Client: The target is a UBA domain-containing protein from Bacillales.

Target sequence: MEMNMTEEKTYLRKLVTLGFSATKTSIKLISEGRYDLALHYLSKANTHFVALENYVYSKDEKIMREEFIDAVVAFNNFYEEVLTNIRTSHSHQHSFIYFDDFKRKLVPVVGLVDSNIDLELN

Starting minibinder: MESEREKAFEKLLKVHKKYRKGREKFFKYVKENNPSKEEIKKAFKKLSKTYLKNLQKAYKKLIKLEEEKKK

This is the structural model for those sequences.
Amino acid sequence: MEMNMTEEKTYLRKLVTLGFSATKTSIKLISEGRYDLALHYLSKANTHFVALENYVYSKDEKIMREEFIDAVVAFNNFYEEVLTNIRTSHSHQHSFIYFDDFKRKLVPVVGLVDSNIDLELN
Amino acid sequence: MESEREKAFEKLLKVHKKYRKGREKFFKYVKENNPSKEEIKKAFKKLSKTYLKNLQKAYKKLIKLEEEKKK
């Protein structure tokens, strides 16, 4: 990889920002009962978080970052909860709990990518 | 129609759950075996590539069912 540190942080910041934005849109759509559209935004968010995780694991200096892993795991737990509730026609009340956990896990990641973005994380 | 849509959602969920379990095994492998950086990169790329392919296939099936519903 030939990216310098500034380009690296800019790329990671973009992935985090786009992933979070799409996730936030998805939970809003879930609250409105617009599940097919919510799944579309979850798919977009997932693409960004898979790219993020692959990039983190490809780094020679930093093989694993606990903060990145925790945030991505929290996102995947949220995604799974949404899919489960849609499939079973259950209440999405717990989807909001998983979304809040994802936001909490994302806070240190925002700091690591040197983001000045005001994410509504808490 | 409902059965086909439910099966499509079930496949999508199964793909996601399989990825979660695969990631858990990957984390355990890394922690217990301290593999090389190249082994870690290769292992996760294989896991994620398989996941994305299966996810895309399952998602496209669901979209086709929704489009047929509109006809």

Consultant: All structures and outcomes here come from comparing computed models of the complex, not from measurement.

Client: What does F44M do in the binder's second helix?

Consultant: Phe44 rests against the target's Glu53, Asn54 and Tyr57. The mutant is predicted to bind worse than the starting design, which remains our reference. It has no reliable modelled placement, but methionine may be a poor substitute for a broad, rigid ring.

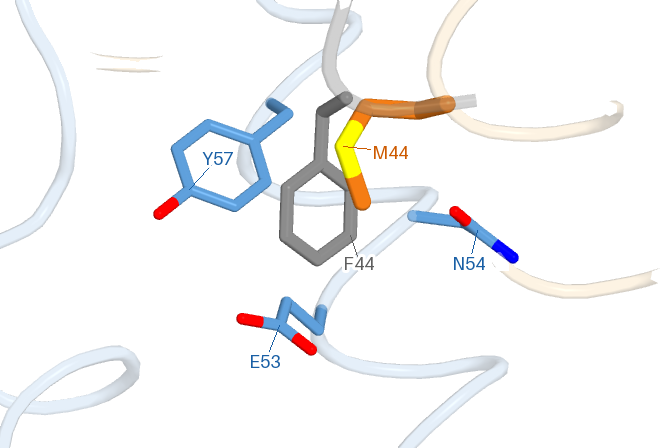
F44M beside target Glu53, Asn54 and Tyr57, with the old side chain gray, the new one orange and target residues blue. Each close-up shows one of several predicted models, with close polar atoms joined by dashes; the discussion ignores those that don't recur across predictions.

Client: And L12Y with K37Y, one in each helix?

Consultant: Leu12 touches target Leu83, and Lys37 touches target Asp60. Predicted binding is far worse, with no trustworthy pose. Either larger ring might crowd its site, but their effects cannot be separated.

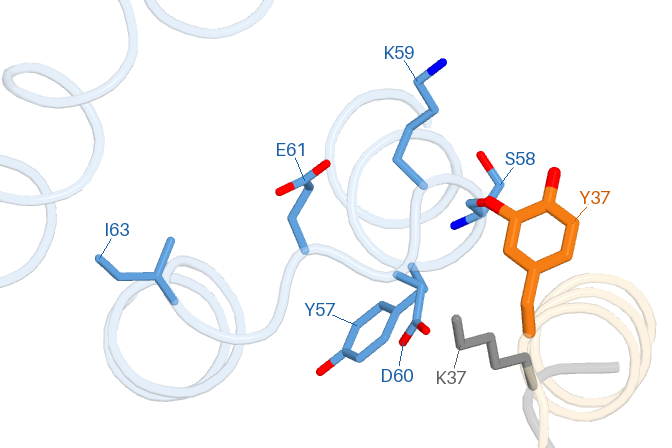
K37Y near target Tyr57, Ser58, Lys59 and Asp60.

Client: What about E6S with Y51L?

Consultant: Glu6, in the first helix, grazes target Arg87; Tyr51, in the second, hydrogen-bonds to target Asn46 and lies against it and Val50. The pair is predicted to bind far worse. The new geometry is uncertain; losing tyrosine's ring and hydroxyl plausibly hurts, though E6S may contribute.

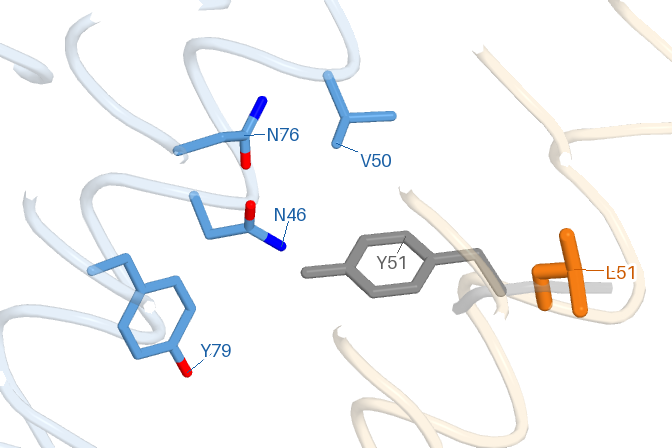
Y51L with target Asn46, Val50, Asn76 and Tyr79.

Client: How do R23Y and F27I fare in the first helix?

Consultant: Arg23 forms a salt bridge with target Glu53, while Phe27 meets target Ile69. This mutant is expected to bind worse and cannot be placed confidently. Tyrosine cannot keep the charge pairing, one possible cause.

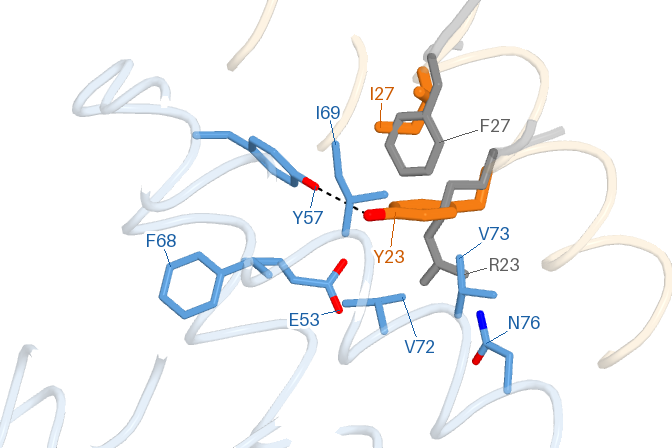
R23Y and F27I among target residues including Glu53, Tyr57 and Ile69.

Client: And H16Y together with F44K?

Consultant: His16, in the first helix, hydrogen-bonds to the backbone of target Asn76 and nestles against Tyr79, Glu80 and Leu83. Binder Phe44 covers the patch around target Tyr57. The prediction is far worse binding, without a dependable structure. Crowding at 16 and a lost ring at 44 could both matter.

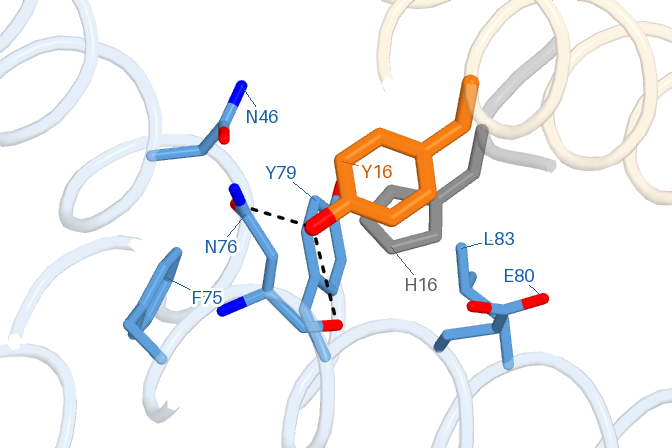
H16Y near target Asn76, Tyr79, Glu80 and Leu83.

Client: What happens with L13H?

Consultant: Leu13, in the first helix, only brushes target Glu80, Leu83, Thr84 and Arg87. The mutant is predicted to bind worse. Its contacts are unresolved, but a polar ring may suit the surroundings of Leu83 less well.

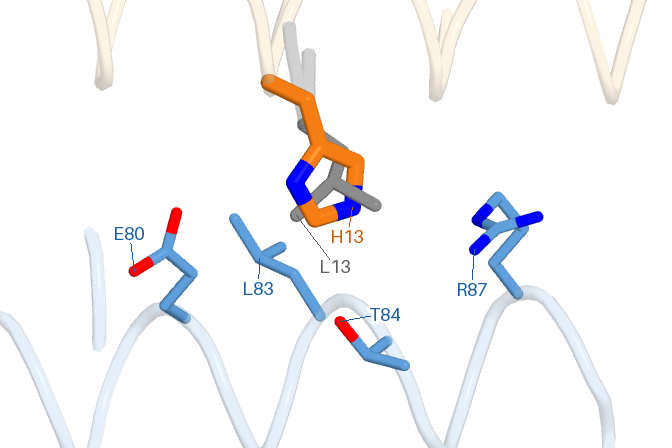
L13H with target Glu80, Leu83, Thr84 and Arg87.

Client: And K37I?

Consultant: Lys37, early in the second helix, leans on Asp60 in a target loop. Modelled binding is worse. Ile37 touches target Lys59 and Asp60, and binder Tyr19 gains a hydrogen bond to target Glu53, but binder Glu10 loses its salt bridge to target Arg87. The charged loop may prefer lysine to a hydrophobic group.

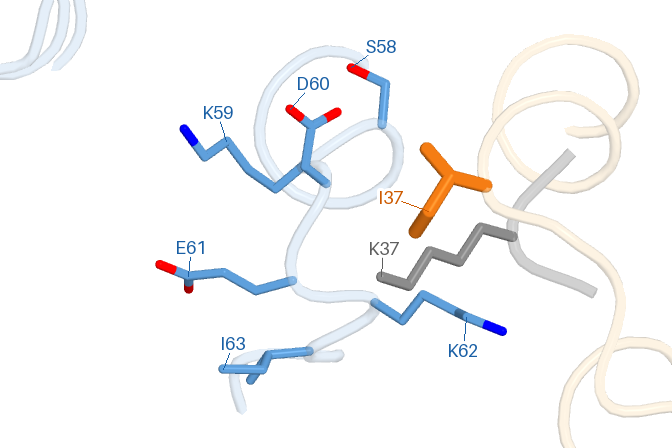
K37I beside target residues including Lys59 and Asp60.

Client: What do K45S and S48A do in the second helix?

Consultant: Lys45 skims target Asn54, and Ser48 hydrogen-bonds to it. Together they give worse predicted binding. Ser45 takes over the bond, while Ala48 lightly contacts target Val50. Binder Tyr19 bonds to target Glu53, and target Asp36 gains binder Lys70 as a partner while escaping binder Glu66. These seemingly favorable contacts do not explain the result.

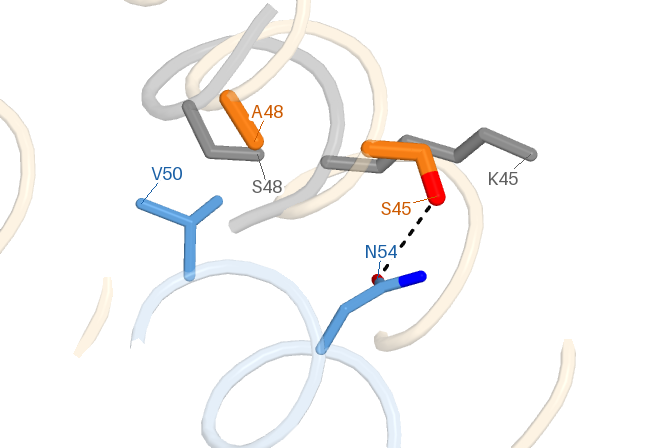
S48A and K45S with target Val50 and Asn54.

Client: How about K37W?

Consultant: This again replaces the lysine beside target Asp60. The mutant is predicted to bind worse, and its placement is unclear. With isoleucine and the tyrosine-containing pair, it suggests that hydrophobic bulk suits this loop poorly.

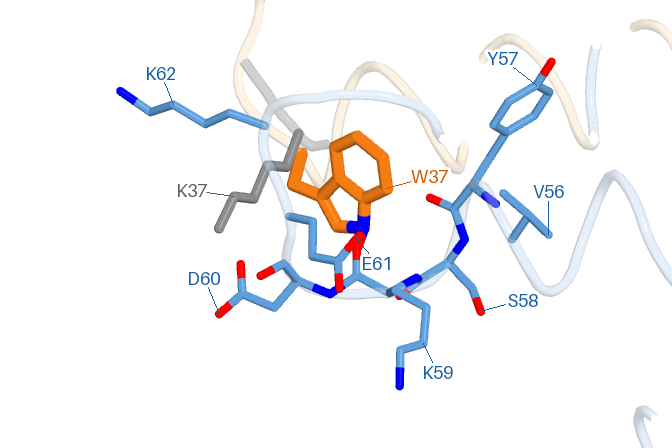
K37W alongside target Val56 through Lys62.

Client: And R5Q with L52F?

Consultant: Arg5, early in the first helix, pairs with target Asp36; Leu52, in the second, contacts target Val50. Expected binding is worse, with no reliable arrangement to inspect. The lost charge or the larger ring could be responsible.

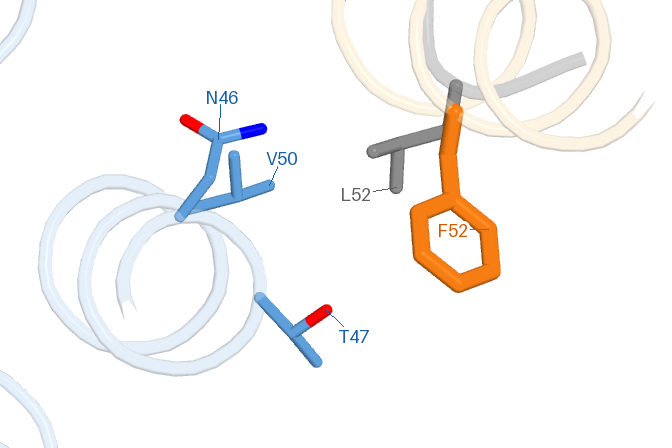
L52F near target Asn46, Thr47 and Val50.

Client: What does L55N do?

Consultant: Leu55, in the second helix, makes only glancing contact with target Asn46 and Tyr79. This mutant is predicted to bind far better and becomes the reference. Asn55 hydrogen-bonds to Tyr79, suggesting that an amide satisfies a polar spot leucine could not use.

Elsewhere, binder Arg23 bonds to target Asn76, and binder Leu52 and Ile63 reach target Thr47 and Asp36, respectively. Binder Phe9 leaves target Leu39, and binder Glu10 loses its bridge to target Arg87.

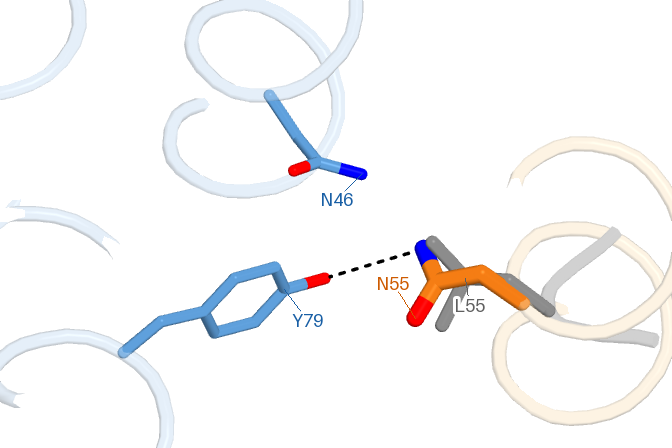
L55N with target Asn46 and Tyr79.

Client: On that background, what about I40R and I63F?

Consultant: Toward opposite ends of the second helix, Ile40 touches target Tyr57, and Ile63 touches target Asp36 and Leu39. The pair is predicted to bind better, so both join L55N in the reference. Arg40 hydrogen-bonds to the target backbone at Tyr57 and Lys59, while Phe63 lies against target Leu39 and His40.

Among other shifts, binder Phe9 regains target Leu39, and binder His16 bonds to target Glu80 but leaves Leu83. Both ends may be better anchored, though neither substitution can be credited alone.

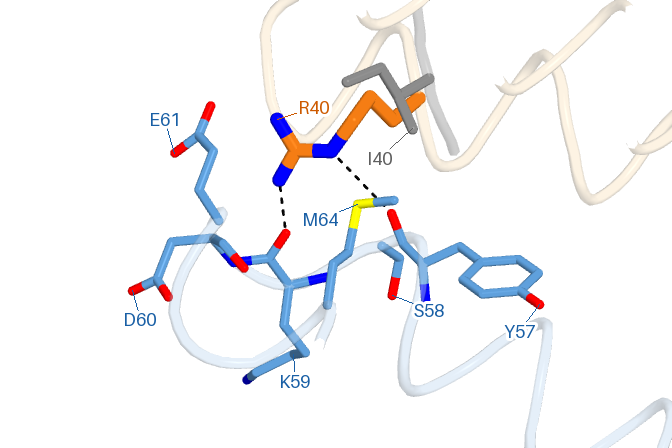
I40R near target Tyr57, Ser58, Lys59 and Met64.

Client: And F44N?

Consultant: Phe44 still covers target Glu53, Asn54 and Tyr57. Predicted binding is worse than for the new reference. Asn44 touches Tyr57 and hydrogen-bonds to its backbone and to target Ser58, but binder Arg40 loses its own bond to Tyr57. As with methionine, the ring's broad surface seems hard to replace.

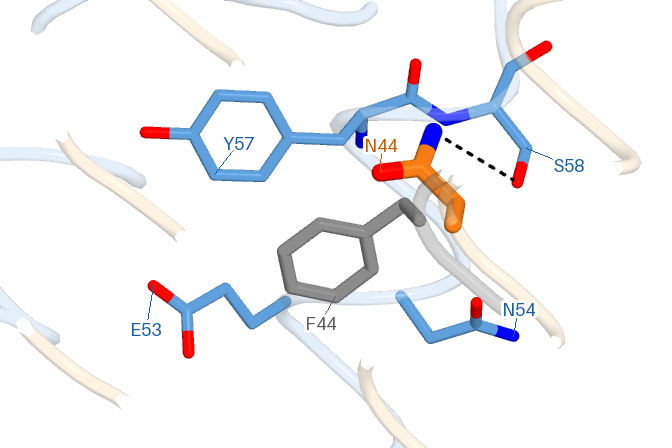
F44N with target Glu53, Asn54, Tyr57 and Ser58.

Client: What happens with E6D?

Consultant: In this reference, Glu6 lies against target Arg87 and forms a salt bridge with it. The mutant is expected to bind worse. Asp6 scarcely reaches Arg87, which pairs with binder Glu10 instead. The charge is unchanged, so length probably matters.

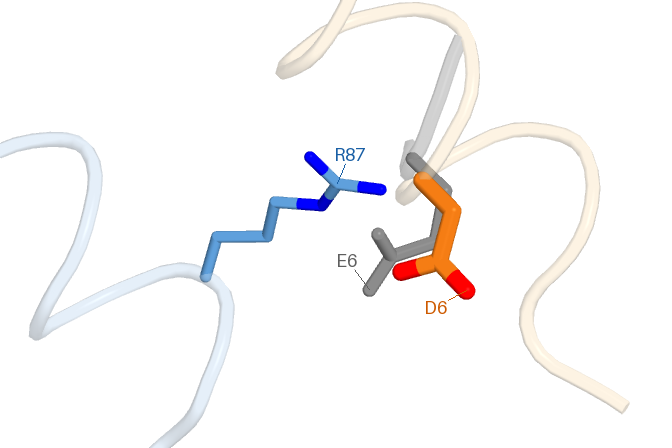
E6D beside target Arg87.

Client: How does F27L fare?

Consultant: Phe27 sits against target Tyr57 and Ile69. Predicted binding is about the same, and the reference keeps phenylalanine. Leu27 retains both contacts, so an aromatic ring seems unnecessary here. Binder His16 loses its bond to target Glu80, among other shifts, without evident net cost.

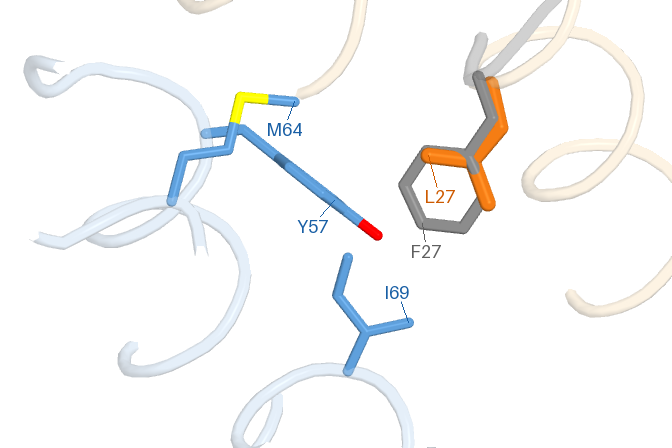
F27L with target Tyr57, Met64 and Ile69.

Client: And R20I with L52G?

Consultant: Arg20, in the first helix, touches target Asn76, hydrogen-bonds to Asn77 and forms a salt bridge with Glu80. Binder Leu52 meets target Val50. This mutant is predicted to bind worse. Ile20 keeps only Asn76, and Gly52 makes no lasting contact. Lost polar bonds, lost packing or glycine's tendency to loosen helices could each contribute.

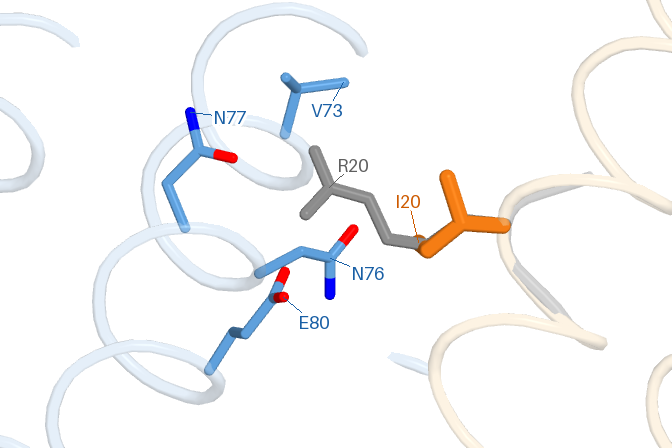
R20I near target Val73, Asn76, Asn77 and Glu80.

Client: What about K49N?

Consultant: Lys49, in the second helix, has no persistent contact with the target. Modelled binding is essentially unchanged, and the reference stays. Asn49 also finds no partner, which probably explains the indifference.

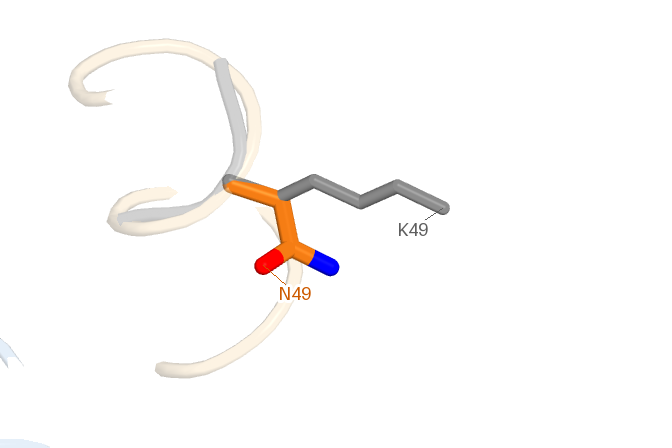
K49N, with no target residue near enough to draw.

Client: And E6R?

Consultant: This replaces the glutamate paired with target Arg87. The mutant is predicted to bind far worse. Arg6 holds no stable contact, and binder Arg5 loses its bond to the backbone of target Ile86, although binder Glu10 picks up Arg87. Repulsion between arginines would explain why reversing the charge costs more than shortening the side chain.

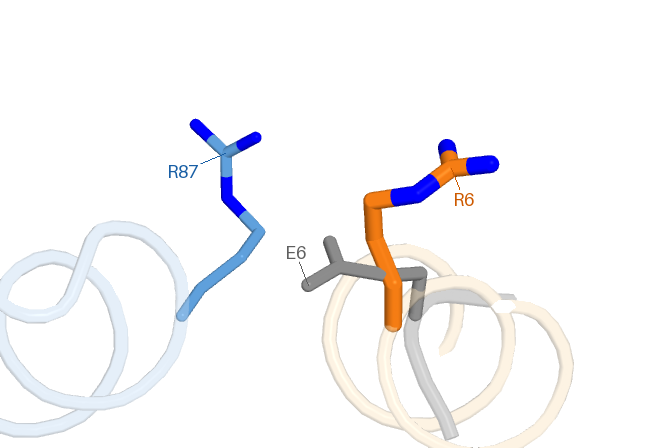
E6R beside target Arg87.

Client: Which design comes out best overall?

Consultant: The one carrying I40R, L55N and I63F. It is predicted to bind far better than the start, with a confidently modelled interface.

Its sequence: MESEREKAFEKLLKVHKKYRKGREKFFKYVKENNPSKEERKKAFKKLSKTYLKNNQKAYKKLFKLEEEKKK

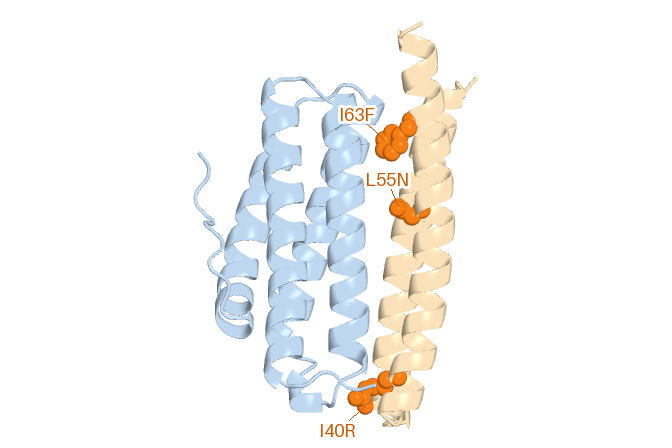
The whole final complex, with the target pale blue, the binder pale orange and the side chains changed by I40R, L55N and I63F as orange spheres.

Client: What does this target want from a binder?

Consultant: On the binder's first helix, the predictions favor long, complementary charges: Glu6 for target Arg87, Arg20 for target Glu80 and Arg23 for target Glu53. Binder Phe9, Leu12 and Leu13 supply hydrophobic cover around target Leu83, with binder His16 against target Tyr79. Position 27 accepts phenylalanine or leucine.

On the second helix, they favor aromatic Phe44 against target Tyr57 and polar Asn55 bonding to target Tyr79, the clearest individual gain. Binder Ser48 and Tyr51 offer hydroxyls to target asparagines, while Arg40 bonds to the target backbone and Phe63 covers target Leu39 and His40. Support for positions 12, 16, 20, 23, 40, 48, 51 and 63 comes from contacts and paired substitutions, and for 9 from contacts alone.

The predictions argue against shortening or reversing the charged side chain at 6, histidine at 13, hydrophobic bulk at 37, and giving up the ring at 44, even for new hydrogen bonds.